Designing a minibinder against an RNA 2',3'-cyclic phosphodiesterase

The binder covered a surface of the Nocardiaceae RNA 2',3'-cyclic phosphodiesterase made of several strands and the loops around them, where histidines, threonines and hydrophobic side chains lay among exposed arginines. All structures and binding effects described here were predicted by computer, and none was measured in a laboratory.

Target sequence: MVQSVELLLDDAAEAEVRRQWRLLAEAGVHSPASDHRPHVTLGVARQIWPRIEQALGALEFRPVPARLGGLLVFGARNPILVRSVVPSEALLDLHQRVFSVLAPCPGVPANVRPDAWTPHVTLARRVKPQQIGEAVHAVATDRDFPATFVGIRRWDGDRRRDWPVADRDEAR

Starting binder: GYDDLNDETFEQFEEELEKFLERLEKAVDDDDDEELEDLYDEMDKFFEEVEKSAKDGDSPGFPEELLERADDALMFIEKYLYGV

The 84-residue binder met the target with three helices and a short C-terminal tail. Each trial made one or more replacements in the template, meaning the best design so far, and was compared with it.

Trial 1 combined D38→R in helix 2 with Y82→P at the end of helix 3, and the modelled interaction got weaker. Binder D38 had formed a salt bridge with target R77, while Y82 had rested against target F74, G75 and I80 and made a backbone hydrogen bond to H120. Neither new residue held a steady contact. Charge reversal or proline's constrained backbone could each have been responsible.

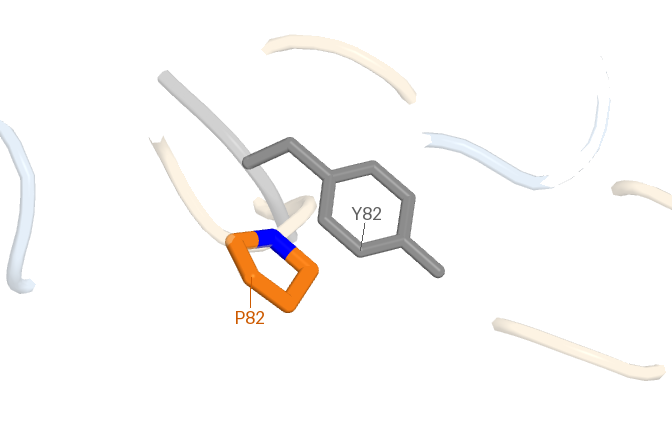
Y82→P, with the old binder laid onto the new pose and no target residue near enough to draw; close-ups show old side chains in gray, new ones in orange and target residues in blue. The close-ups each come from a single predicted structure, whose polar contacts are dashed; the text follows the consensus of the predictions, so the two can differ.

Trial 2, L21→Y in helix 1, left the modelled interaction about the same. Neither side chain touched the target consistently, and the starting design remained the template.

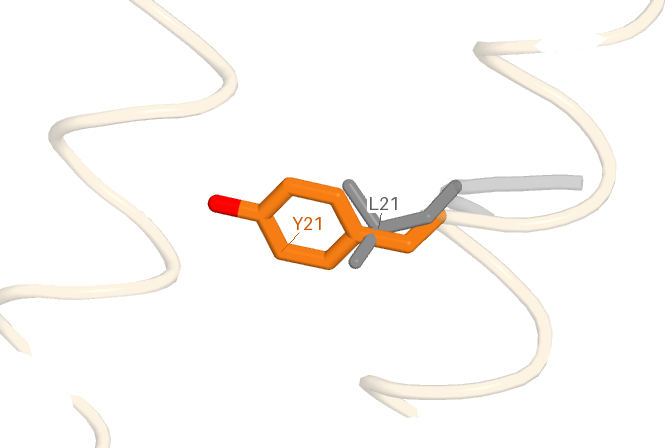
L21→Y, with no target residue close enough to be drawn.

In trial 3, E78→R and L81→G in helix 3 made the modelled interaction much weaker. Binder E78 had lain against target I80 and R125, forming a salt bridge with the latter. Arginine lost that bridge, though it hydrogen-bonded to the backbone of target N78. Glycine preserved the backbone bond from position 81 to target N111, so the charge reversal was the likelier cause.

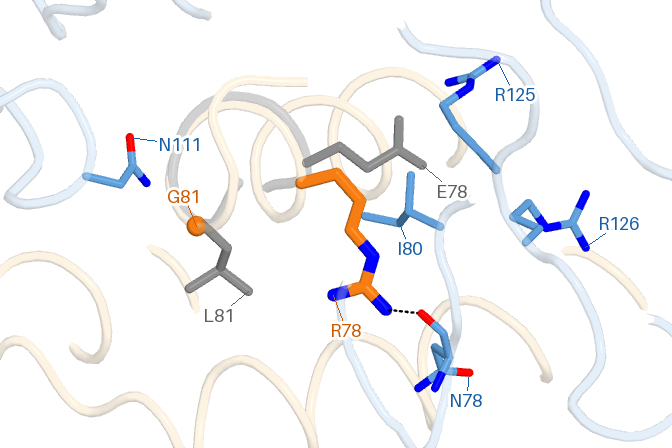
E78→R and L81→G with target N78, I80, N111, R125 and R126.

Trial 4 brought together E37→Q, D38→N, F62→K and D72→N, with little change in the modelled interaction. The helix 2 amides gave up their salt bridges to target R77, and position 62 made no steady contact either way. Binder N72 exchanged a salt bridge with target R160 for hydrogen bonds to R160 and the G157 backbone, while binder E68 paired with R160. These gains may have offset the losses.

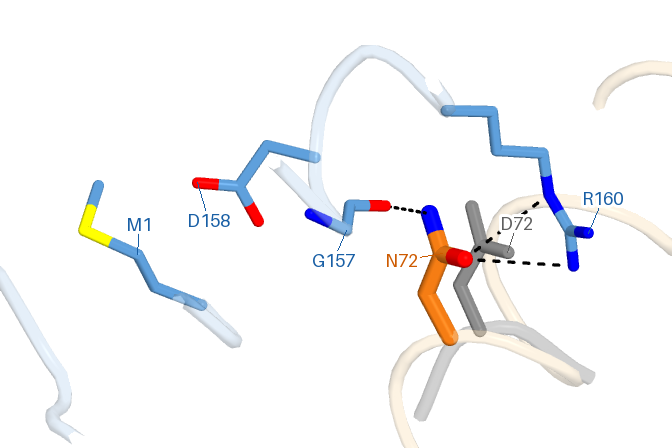
D72→N with target M1, G157, D158 and R160.

With F76→S in trial 5, the modelled interaction got stronger. This helix 3 phenylalanine had leaned on target M1 and V2, and serine stayed against M1. Binder A73 now also reached M1, and binder K79 shifted from target S4 to W155. The smaller side chain perhaps let the helix settle more comfortably, and it entered the template.

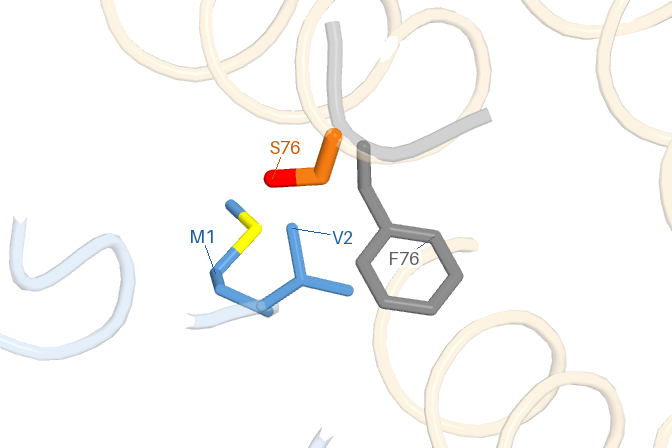
F76→S with target M1 and V2.

Trial 6 tested E25→S and D38→E, and the modelled interaction hardly changed. Binder salt bridges from position 25 to target R46 and from position 38 to target R77 both disappeared. Other acidic residues lay near both arginines, which may explain the tolerance.

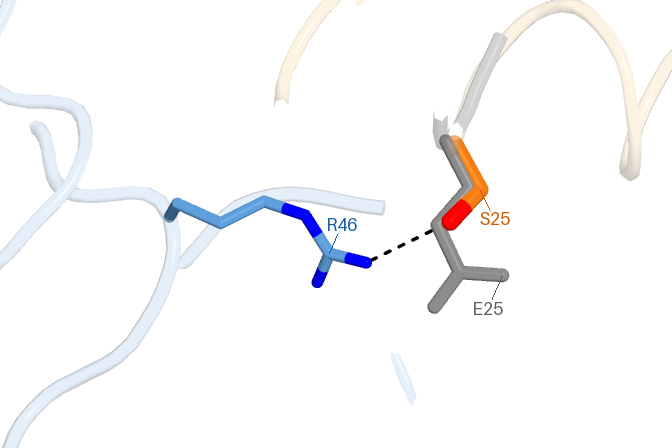
E25→S with target R46.

After L21→M, D44→E, K79→N and Y82→D in trial 7, the modelled interaction was weaker. Binder M21 reached target M1, and E44 preserved the salt bridge to target R126. Position 79, however, traded its bridge to target E6 and its contact with W155 for a hydrogen bond to S4. Binder D82 kept only target I80 of the tyrosine's partners, putting a charge beside a hydrophobic patch. Either change could have been costly.

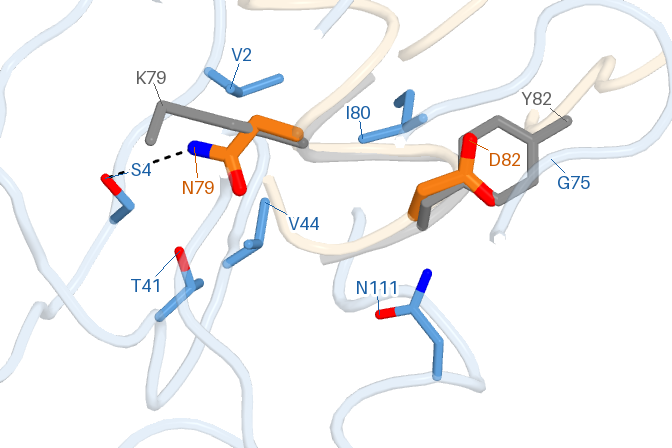
K79→N and Y82→D with target V2, S4, T41, V44, G75, I80 and N111.

Trial 8 paired S76→G with E78→K, and the modelled interaction became far weaker. Glycine, which tends to loosen helices, lost the contact with target M1. Lysine behaved as arginine had, bonding to the backbone of target N78 and losing the bridge to R125. The repeated result suggested that positive charge suited position 78 poorly, although a new glycine accompanied it each time.

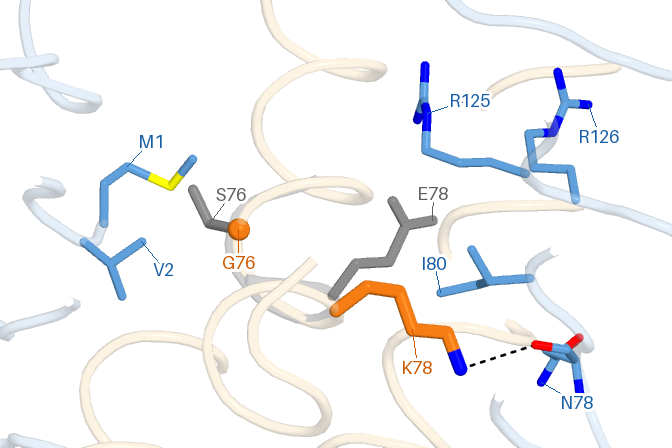
E78→K and S76→G with target M1, V2, N78, I80, R125 and R126.

F47→S and Y80→F, in trial 9, made no real difference to the modelled interaction. Serine in helix 2 only grazed target R126, where phenylalanine had rested. Binder F80 lost target V2 but retained P109 and the backbone bond to N111, so the tyrosine hydroxyl seemed dispensable.

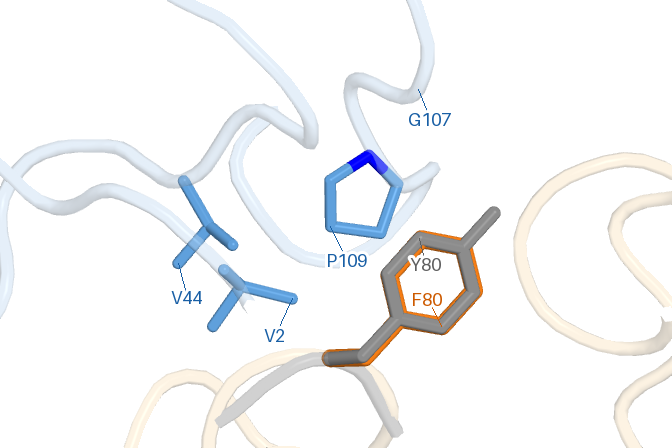
Y80→F with target V2, V44, G107 and P109.

Trial 10 introduced E8→G, M75→L, E78→D and Y82→G, and the modelled interaction held roughly steady. Position 8 lay outside the interface, and binder L75 stayed against target R125 while losing H36. Binder D78 retained the R125 salt bridge, consistent with a need for negative charge there. Binder G82 gave up the ring's contacts but made a backbone bond to target H120, so a ring was not essential in this combination.

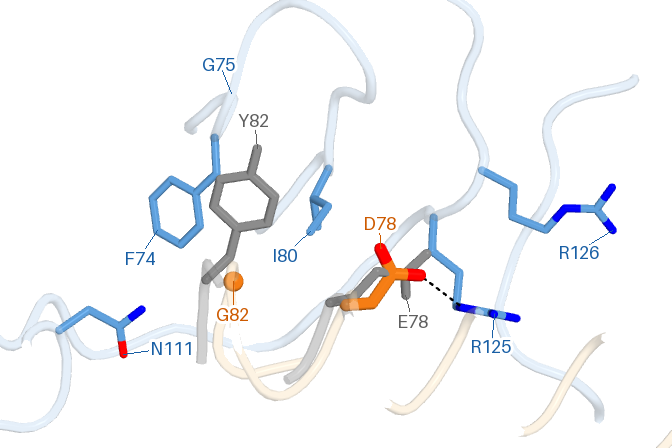
Y82→G and E78→D with target F74, G75, I80, N111, R125 and R126.

In trial 11, F47→L, L74→R, Y80→W and Y82→F weakened the modelled interaction. Binder L47 lost target R126, W80 spread over target G107, V108 and P109, and F82 kept the tyrosine's partners. Binder R74 placed a positive charge beside target R125 and R126, which the leucine had scarcely reached. Repulsion was a plausible cause, but it was not tested alone.

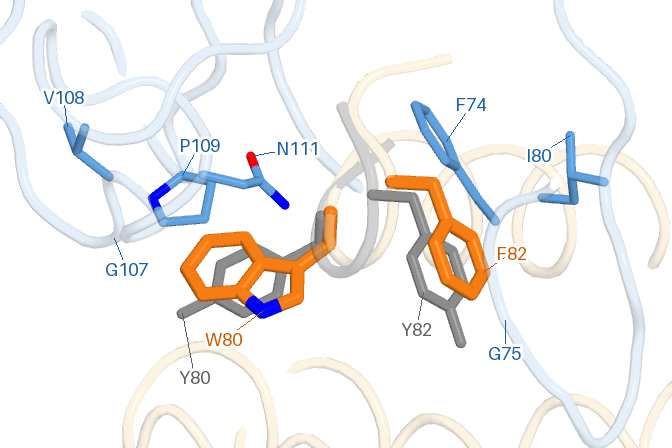
Y80→W and Y82→F with target F74, G75, I80, G107, V108, P109 and N111.

Trial 12 consisted of L21→E, L24→Y, E25→I and K79→E, which also left the modelled interaction weaker. Binder E21 remained at the fringe, Y24 gained target M1, and I25 lost the bridge to target R46, a loss tolerated in trial 6. Binder E79 put a negative charge near target E6, the lysine's former partner, and was therefore the leading suspect.

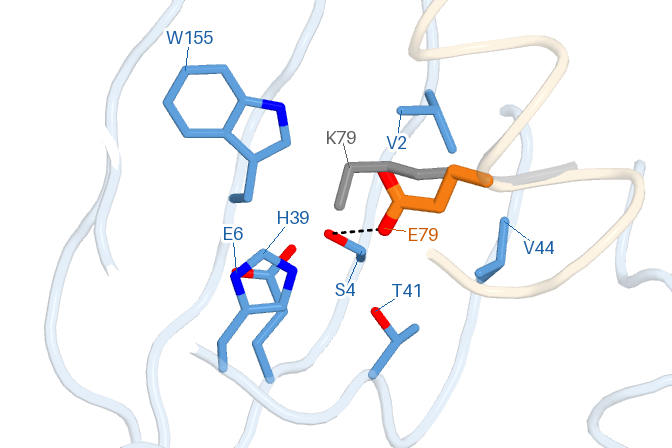
K79→E with target V2, S4, E6, H39, T41, V44 and W155.

Trial 13 made Y40→H and M75→L, and the modelled interaction grew stronger. In helix 2, histidine kept the tyrosine's contact with target N78 and added a hydrogen bond to it. Leucine again lay against target R125, which binder V84 now touched too. The new hydrogen bond may have helped, but neither replacement was isolated, and both were carried forward.

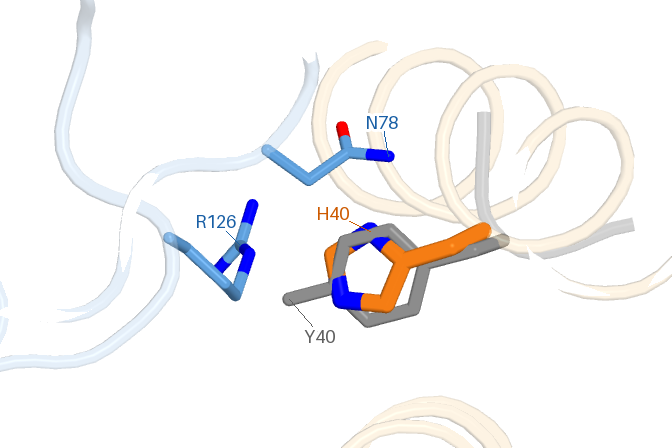
Y40→H with target N78 and R126.

V84→F, at the binder's C-terminus, gave a weaker modelled interaction in trial 14. Valine had fitted against target I80, T122 and R125, with backbone bonds to H39 and T41. Phenylalanine lost I80 and the H39 bond, suggesting that it was too bulky for the site.

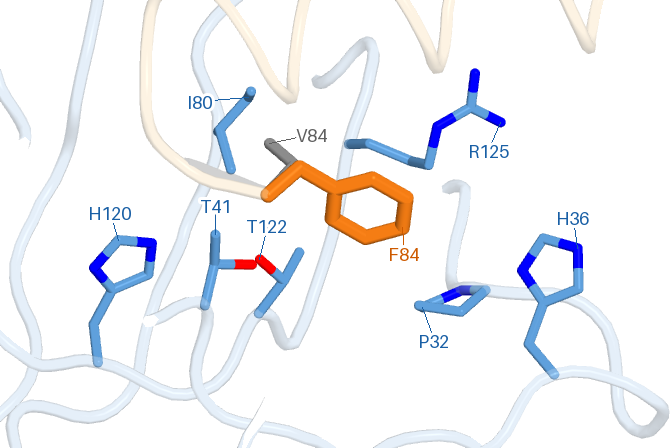
V84→F with target P32, H36, T41, I80, H120, T122 and R125.

Trial 15, E48→M in helix 2, had little effect on the modelled interaction. Glutamate had only brushed target R126 and K128, and methionine only brushed R126, so little was lost or gained.

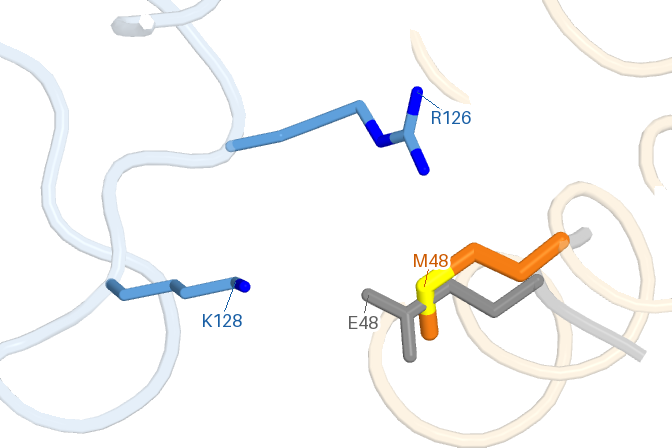
E48→M with target R126 and K128.

When trial 16 applied E25→D, V28→L, D72→N and Y82→H, the modelled interaction got stronger. Binder D25 restored a salt bridge to target R46 that had faded in the template, and L28 extended from R46 to target M1 and V2. Binder N72 bonded to the target G157 backbone while binder E65 took up a bridge to R160. Binder H82 retained target F74, I80 and the backbone bond to H120. All four joined the template, with their individual contributions unresolved.

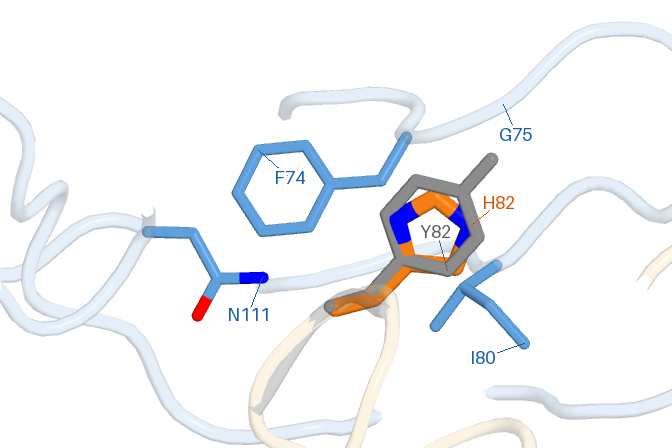
Y82→H with target F74, G75, I80 and N111.

In trial 17, L81→Y made the modelled interaction weaker. The backbone bond to target N111 survived, and the ring found no new partner. Binder E37 lost its contacts with target R77 and N78, but the local contacts did not explain the result.

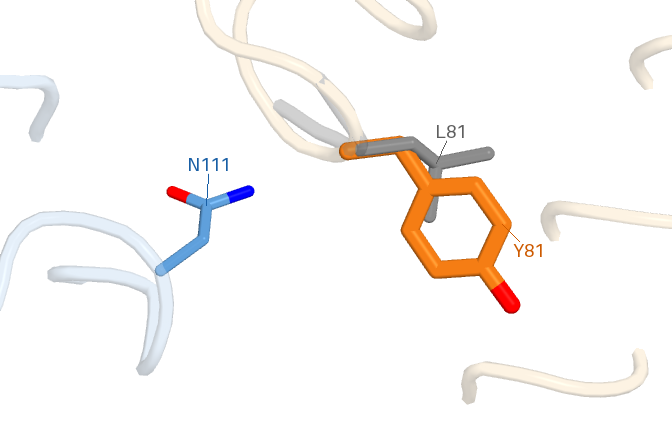
L81→Y with target N111.

The best design was thus the one from trial 16, carrying E25→D, V28→L, Y40→H, D72→N, M75→L, F76→S and Y82→H. Its modelled interaction was much stronger than that of the starting design, and its interface was predicted with confidence.

Final binder: GYDDLNDETFEQFEEELEKFLERLDKALDDDDDEELEDLHDEMDKFFEEVEKSAKDGDSPGFPEELLERADNALLSIEKYLHGV

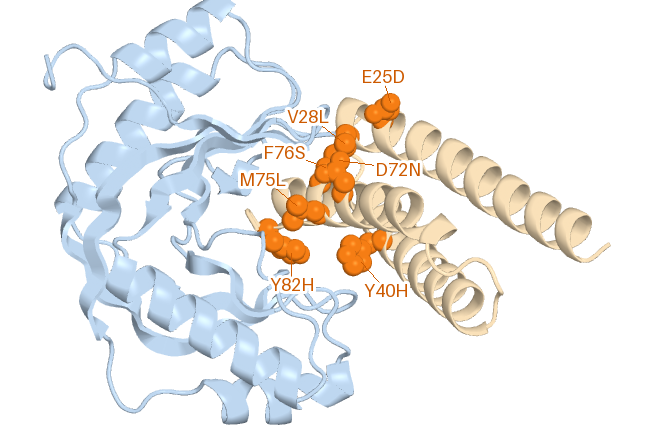
The final complex, with the target in pale blue, the binder in pale orange and side chains that differ from the start as orange spheres.

Overall, the predictions favored an acidic binder face opposite target R46, R77, R125, R126 and R160. Some outer salt bridges were expendable, while helix 3 and the tail appeared to carry the interface. There the favored residues were an acid at binder position 78 for target R125, lysine at 79 for target E6, and a small serine at 76 beside target M1. Leucine at 81 and valine at 84 fared better than aromatics, in a stretch whose backbone bonded to target H39, T41, N111 and H120. Histidines at 40 and 82, leucines at 28 and 75, aspartate at 25 and asparagine at 72 were favored only in combinations.

The predictions argued against bulky rings at 76, 81 and 84 and, from combined replacements, against positive charge at 74 or 78, loss of the lysine at 79, and proline or aspartate at 82.